The starting design is a 68-residue helical minibinder, set against a bacterial DUF427 domain-containing protein. It meets this target mainly through its first helix and the loop that follows.

Target sequence: MNRKIGEARHVGPDMTSRPVLEPTAEHPITVTPTGRHVTVRVNGTVIAETDDALTLKEASYPPVQYIPLADVDGSVLRRSDTTTYCPYKGEANYYSLEFGSGSEGAALDDAIWTYEQPYPAVADIAGRVAFYPDKAEITVA

Starting binder sequence: NLEERQKFKNEVEVELAKKFPYPIKKETLEFLDNMITASKKELEKLAEKIKDEKKKEFLKEQIKKLFQ

The two are predicted to dock like this:
């Protein structure tokens, strides 16, 4: 069969055809220091803690905390092959959370995203990660 | 044809980024990748995998527009 040919046509690299957008007054994006202590917990276990988070505000959406990767407990991180795309921010890469203690949340697939090469409008989030709020408890104090 | 579907897929991707603040989730990306070649029935099946009800309804509307 010619799945390779058809799939190469269908799912080939979309980097040149993917939309790229700049923030506007109608869709603003800002990145600023959070200025407060940020703690991330899964089932009560602290897996990240920092005073150096950045807050990304986008349009009217809830703010997102971008935490330095170095401030996340690396022992529970597993790099995922999942990627997604944002026309304002670029390609997102993912980590899953994996706990070896037998807790009920032992594996949380794709719970963390990052932009390894963020577009210029959000360049400051490079080297940082964000957590899905339905998979982790995020406290800003 | 494929070129028109690629353009439509790109437009949908832009609208998703404007309406939903988190990165596009895996199920949504699968839907987008299949917008280029999949049948109406296949896209409807993929849309049912979407857990966010507002996003699901938006994508179902896009299926209707794609196949008139």
């Amino acid at each position: 069969m010619n799945r390779k040919i058809g799939e190469a046509r269908h799912v080939g690299p979309d980097m040149t055809s993917r939309p790229v957008l700049e923030p506007t007054a109608e869709h603003p994006i800002t990145v600023t220091p959070t200025g407060r202590h940020v703690t991330v917990r899964v089932n009560g276990t602290v897996i990240a803690e920092t005073d150096d988070a950045l807050t990304l505000k986008e349009a009217s959406y809830p703010p997102v905390q971008y935490i330095p990767l170095a401030d996340v407990d690396g022992s529970v991180l597993r790099r995922s092959d999942t990627t997604t795309y944002c026309p304002y921010k670029g390609e997102a890469n993912y980590y899953s959370l994996e706990f070896g203690s037998g807790s009920e949340g032992a594996a949380l697939d794709d719970a963390i995203w990052t932009y390894e090469q963020p577009y210029p409008a959000v360049a400051d989030i490079a080297g940082r990660v964000a957590f899905y709020p339905d998979k982790a408890e995020i406290t800003v104090a | 044809n494929l070129e028109e579907r690629q353009k439509f897929k790109n437009e949908v991707e832009v609208e998703l980024a404007k309406k939903f603040p988190y990165p596009i989730k895996k199920e949504t990306l699968e839907f987008l990748d299949n917008m280029i070649t999949a049948s109406k029935k296949e896209l409807e099946k993929l849309a049912e995998k979407i857990k966010d009800e507002k996003k699901k309804e938006f994508l179902k509307e896009q299926i209707k527009k794609l196949f008139q």

Target residues are always labelled as such here, and all others belong to the binder. Along helix 1, N10 hydrogen-bonds to the backbone of target S17, E13 forms a salt bridge with target R18, V14 rests against target P19 and L21, and A17 lies against target P87 and Y88. At the end of the helix, K18 and K19 make backbone hydrogen bonds to target Y61.

The loop then crosses a largely aromatic surface. P21 meets target Y61, Y22 meets target W113, Y132 and P133, and P23 also touches target W113. I24 makes a backbone hydrogen bond to target T84, and K25 lies along target Y132. From helix 2, L29 leans on target T84.

All structures here are predicted, and every verdict on binding comes from scoring their interfaces, with nothing measured. Each mutant is made from, and compared with, the best design so far, called the template.

## Mutant 1

Problem: What does K9->M/E13->F/K19->R do in helix 1?

Solution: Predicted affinity falls, and the binder has no reliable placement. Phenylalanine cannot replace the salt bridge from E13 to target R18, which is a plausible cause, though the other two mutations may contribute.

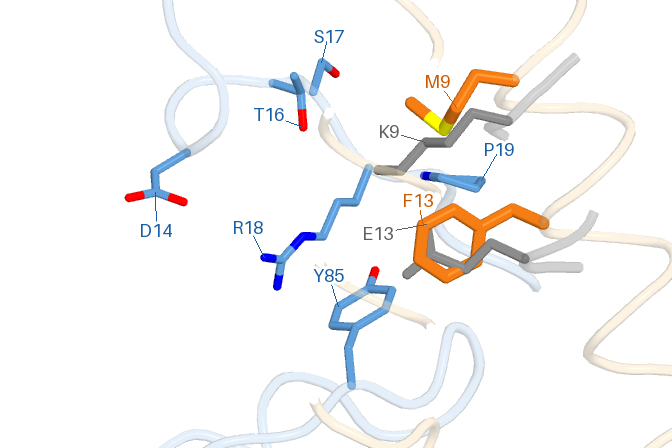
E13->F and K9->M near target S17, R18, P19 and Y85, with old side chains gray, new ones orange and target residues blue. Dashes in these pictures mark polar contacts in a single prediction; only those that persist from model to model count as bonds in the text.

## Mutant 2

Problem: How does E13->R/K25->R/T37->I compare with the template?

Solution: It is a poorer predicted binder, with an uncertain pose. Arginine at 13 would face target R18 with a like charge, probably turning attraction into repulsion. K25->R keeps its charge beside target Y132, and T37 has no lasting contact to lose.

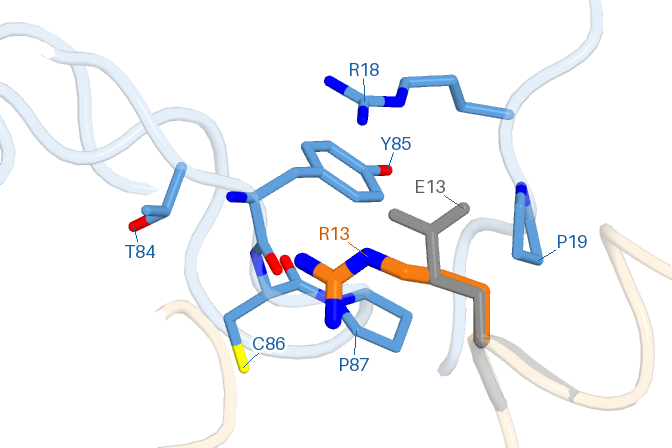
E13->R, overlaid on the template's pose, near target R18, P19 and Y85.

## Mutant 3

Problem: Does Q6->R/K9->Q/K19->V help or hurt?

Solution: The mutant is inferior by the score, and its position is unresolved. Q6 only grazes target D14 and S17, and K19 bonds to target Y61 through its backbone. Valine retains that backbone but favors helices less, so it might unsettle the end of helix 1.

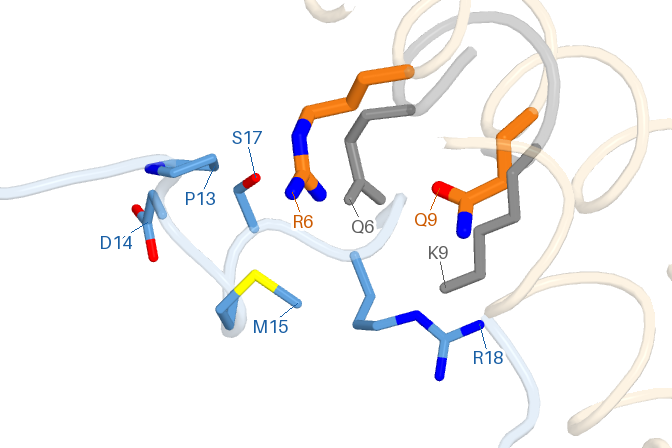
Q6->R and K9->Q near target D14, M15, S17 and R18.

## Mutant 4

Problem: What follows from E13->R/K26->N/D33->M, spread over two helices?

Solution: Predicted affinity falls, and no dependable pose emerges. In the template, K26 just brushes target T82 and D110, while D33 has no regular partner. Reversing the charge opposite target R18 is again a likely culprit, although it is not tested alone.

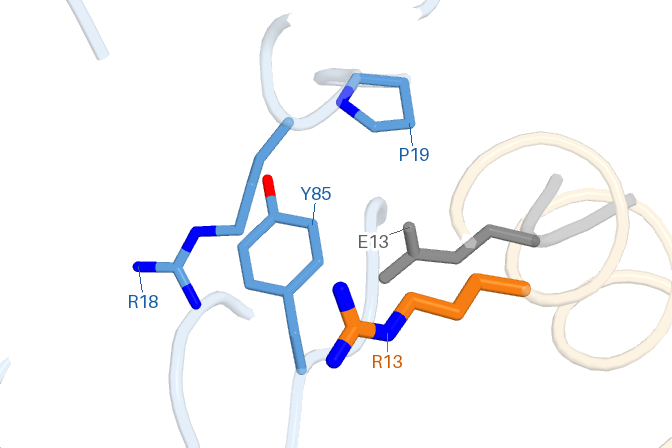
E13->R beside target R18, P19 and Y85.

## Mutant 5

Problem: How does the loop respond to P23->K alone?

Solution: The result is a poorer predicted binder that cannot be placed with confidence. Proline lays a compact ring against target W113 and restricts the loop's backbone. A flexible, charged lysine probably gives up both the fit and the stiffness.

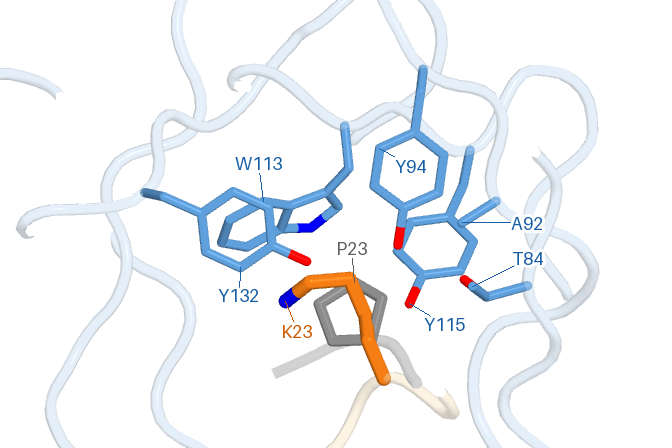
P23->K among target Y94, W113, Y115 and Y132.

## Mutant 6

Problem: Where does E13->S/I24->N/K25->R rank?

Solution: By the score it is inferior, and its contacts are uncertain. Serine lacks the charge and reach to pair with target R18, while asparagine puts a polar group in place of isoleucine beside target T84. Either could matter, as could the larger arginine by target Y132.

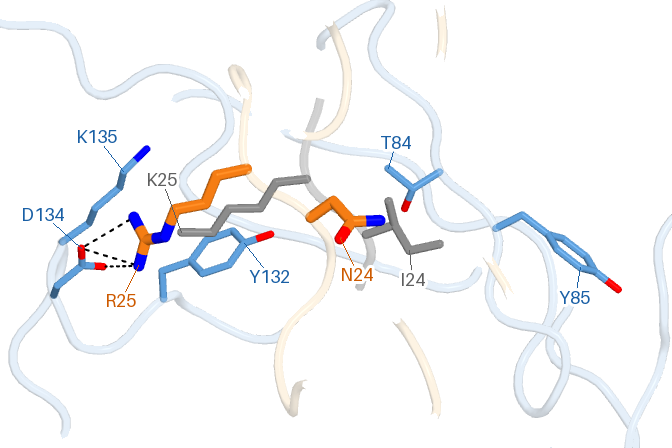
K25->R and I24->N near target T84, Y132, D134 and K135.

## Mutant 7

Problem: What happens when the loop carries F20->P/I24->R/K25->R?

Solution: Predicted affinity falls, leaving the pose in doubt. F20 makes only glancing contact with target Y61, but proline there could redirect the backbone entering the loop. I24->R also brings a long, charged side chain to the position bonded to target T84.

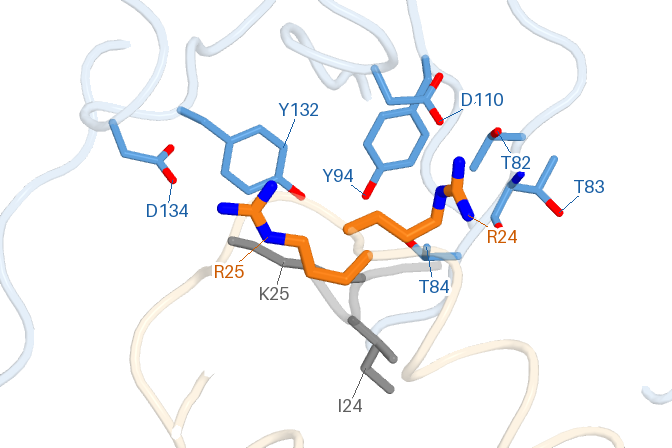
I24->R and K25->R, overlaid on the template's pose, near target T84, Y94, D110 and Y132.

## Mutant 8

Problem: How do the larger side chains of V14->F/L29->Y/T37->L fare?

Solution: They make a poorer predicted binder with no clear docking position. V14 already touches target P19 and L21, and L29 touches target T84, so aromatic rings may crowd these sites.

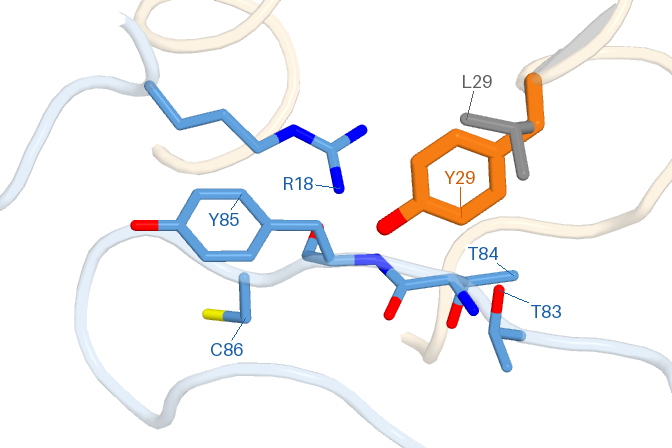
L29->Y, overlaid on the template's pose, near target R18, T84 and Y85.

## Mutant 9

Problem: What comes of exchanging lysines in K18->F/K25->W/K26->N?

Solution: This mutant is inferior by the score, and its placement is unreliable. K18 adjoins target Y61 and K25 adjoins target Y132, but aromatic neighbors do not guarantee room for another ring. The separate effects of the three mutations remain unknown.

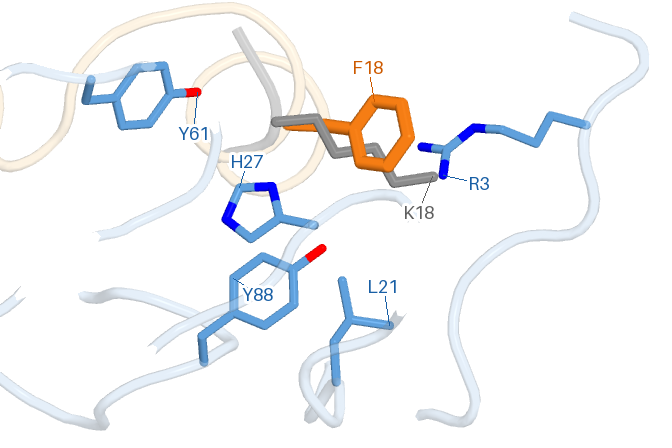
K18->F near target L21, H27, Y61 and Y88.

## Mutant 10

Problem: What does L2->E do at the start of helix 1?

Solution: Predicted affinity rises sharply, and this mutant becomes the template. Neither side chain makes a lasting target contact, so direct contacts do not explain the gain. A negative charge near a helix's N-terminus often stabilizes it, which may apply here. The modelled loop also sits a little differently, with K25 now pairing with target D134.

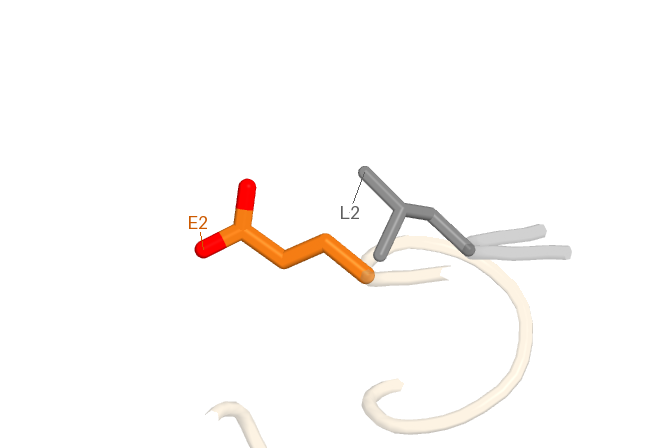
L2->E, with no target residue close enough to be drawn.

## Mutant 11

Problem: With E2 in place, what is the effect of P21->N?

Solution: The mutant is a far poorer predicted binder, without a settled pose. P21 rests its ring on target Y61. Asparagine is more polar and frees the backbone, so it may disturb both that contact and the loop's shape.

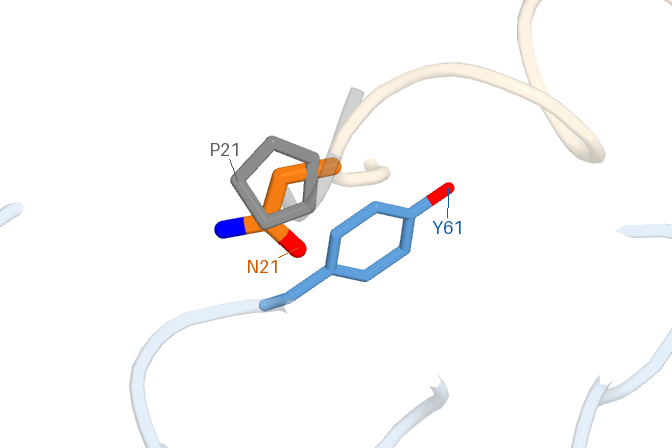
P21->N beside target Y61.

## Mutant 12

Problem: How does an aromatic ring fare at that position, in P21->Y?

Solution: Predicted affinity falls steeply. Tyrosine could in principle stack with target Y61, yet no trustworthy pose appears. Since a small polar residue and a large aromatic one both lose, proline's particular geometry seems to be what counts.

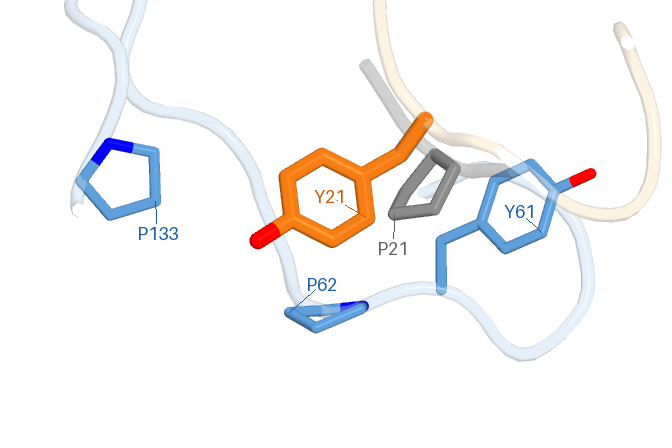
P21->Y near target Y61, P62 and P133.

## Mutant 13

Problem: Which way does K18->L/P23->A/L29->I move the prediction?

Solution: It is far inferior by the score, and the new contacts cannot be assigned. In this template, P23 touches target W113 and Y132. Alanine offers less surface and less rigidity, in keeping with the loss from P23->K, though the mutations beside target Y61 and T84 may add to the cost.

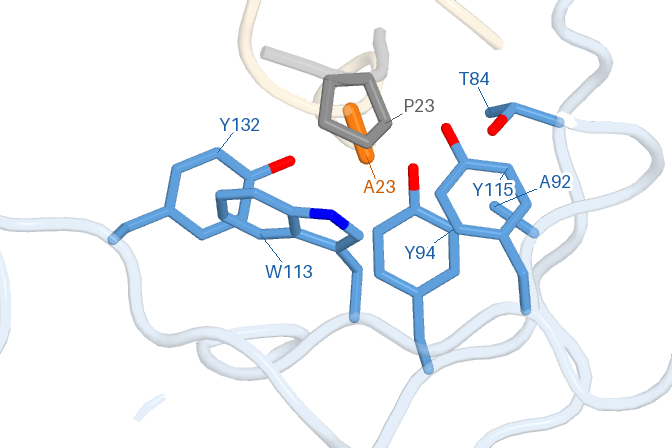
P23->A among target Y94, W113, Y115 and Y132.

## Mutant 14

Problem: What does I24->N/K26->Y/L29->V do where the loop joins helix 2?

Solution: It yields a much poorer predicted binder of uncertain orientation. I24 and L29 both press against target T84, and their replacements offer it less nonpolar surface. K26 has no consistent contact, but that does not rule it out as a cause.

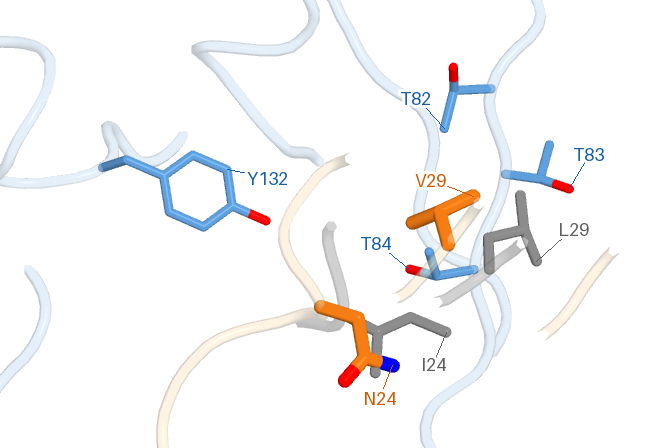
I24->N and L29->V near target T82, T83, T84 and Y132.

## Mutant 15

Problem: What does K26->N do by itself?

Solution: Predicted affinity falls a long way, and the pose becomes unreliable. The contacts offer no explanation, since K26 holds no target residue steadily in the template. Lysine may support the start of helix 2, or provide a longer-range attraction to target D109 and D110.

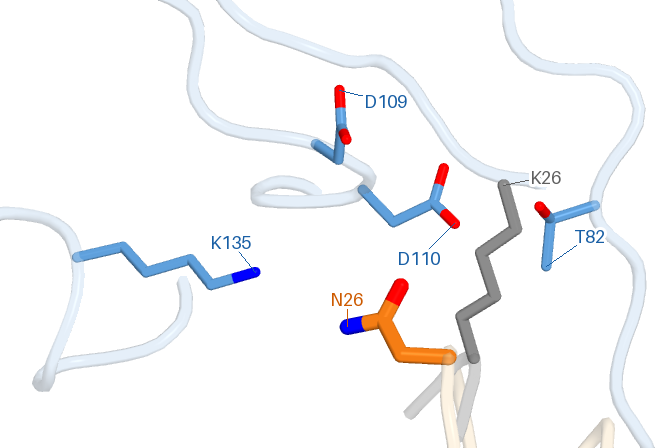
K26->N, overlaid on the template's pose, near target T82, D109, D110 and K135.

## Mutant 16

Problem: How does the more hydrophobic Q6->Y/A17->I/P23->I compare?

Solution: By the score it is far inferior, with no convincing placement. The small A17 fits against target P87 and Y88, where isoleucine may be too bulky. The mutant also gives up the proline against target W113 and Y132.

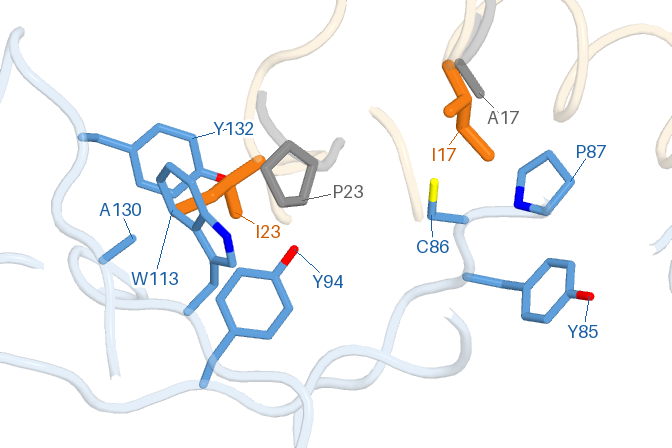
A17->I and P23->I, overlaid on the template's pose, near target P87, Y94, W113 and Y132.

## Mutant 17

Problem: What results from redistributing charge with E13->I/Y22->E/K25->E?

Solution: The design is a far poorer predicted binder, and its pose is undetermined. It forfeits the salt bridges from E13 to target R18 and from K25 to target D134, which E25 might repel. Y22 has no persistent contact in this template, so its part is harder to judge.

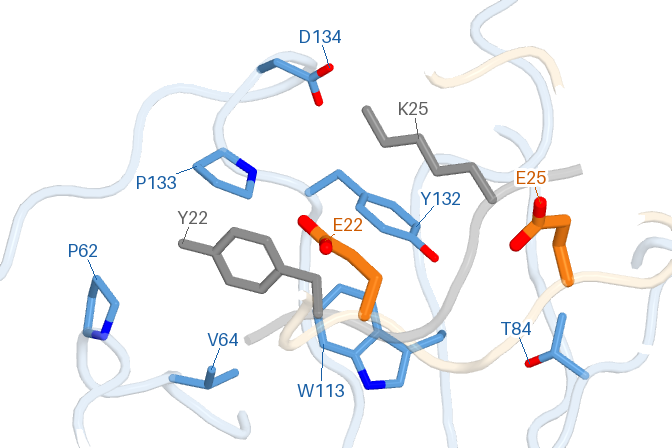
Y22->E and K25->E near target W113, Y132, P133 and D134.

## Mutant 18

Problem: How does Q6->M/K19->R/L29->E fare?

Solution: It is far superior by the score and becomes the template. E29 keeps leucine's contact with target T84, while adding a salt bridge to target R18 and a hydrogen bond to the backbone of target Y85. M6 gains contact with target M15, and R19 preserves the backbone bond to target Y61. Elsewhere, E13 now touches target P19, and K25 loses its salt bridge to target D134. The polar contacts of E29 could explain the gain, but no mutation is isolated.

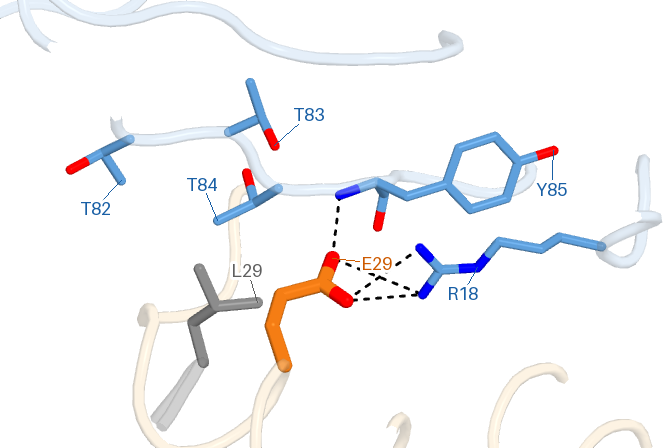
L29->E near target R18, T84 and Y85.

## Mutant 19

Problem: What follows from E29->S/K55->V/E57->K?

Solution: Predicted affinity rises, and these mutations are kept. S29 still touches target T84 but gives up the bonds to target R18 and Y85, so those appear dispensable. Meanwhile, E13 gains contact with target Y85, A17 adds a backbone hydrogen bond to target Y61, and Y22 trades target Y85, C86 and P87 for target V64. The smaller serine may let the binder settle differently, although positions 55 and 57 in helix 4, neither in steady contact with the target, could act through the fold.

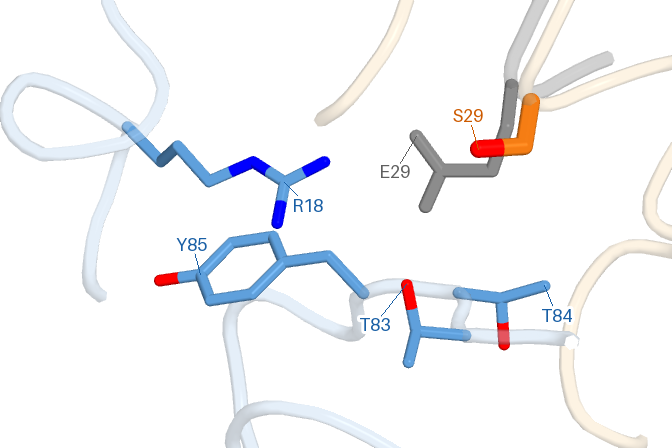
E29->S near target R18, T83, T84 and Y85.

## What the target wants

Mutant 19 is the best design overall, a far better predicted binder than the start, with a confidently modelled interface. It carries L2->E/Q6->M/K19->R/L29->S/K55->V/E57->K.

Final binder sequence: NEEERMKFKNEVEVELAKRFPYPIKKETSEFLDNMITASKKELEKLAEKIKDEKVKKFLKEQIKKLFQ

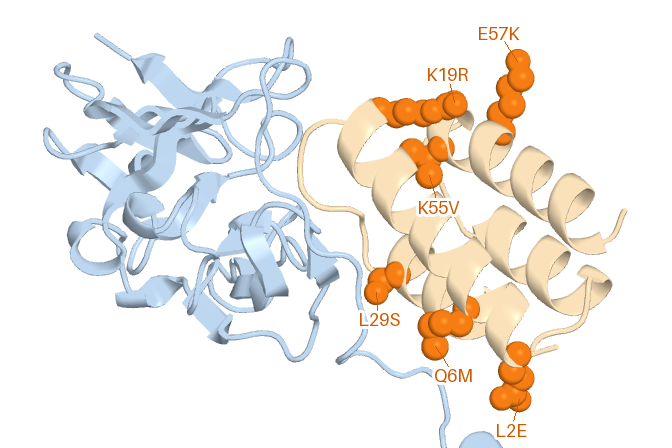
The whole final complex, with the target pale blue, the binder pale orange and side chains that differ from the start as orange spheres.

Along helix 1, the predictions favor an acidic residue at 13 opposite target R18, a modest nonpolar one at 14 against target P19 and L21, and a small one at 17 against target P87 and Y88. M6 and N10 extend this face to target D14 and P19. Positions 17 to 20 hold target Y61 through backbone hydrogen bonds, so the shape of the helix end probably matters.

In the loop, they favor prolines at 21 and 23, against target Y61 and W113 respectively, and single mutations support both. Between them, aromatic Y22 covers target V64, W113, Y132 and P133. Nonpolar I24 touches target T84 and bonds through its backbone to target Y94, while K25 and K26 lie against target Y132 and T82. Position 29 can be polar beside target T84, and glutamate is preferred to leucine at 2, outside the interface.

The predictions argue against replacing either proline or putting asparagine at 26. Less firmly, because the evidence comes from combined mutations, they also discourage removing the acid at 13, adding bulk at 14 or 17, making 24 polar and replacing K25.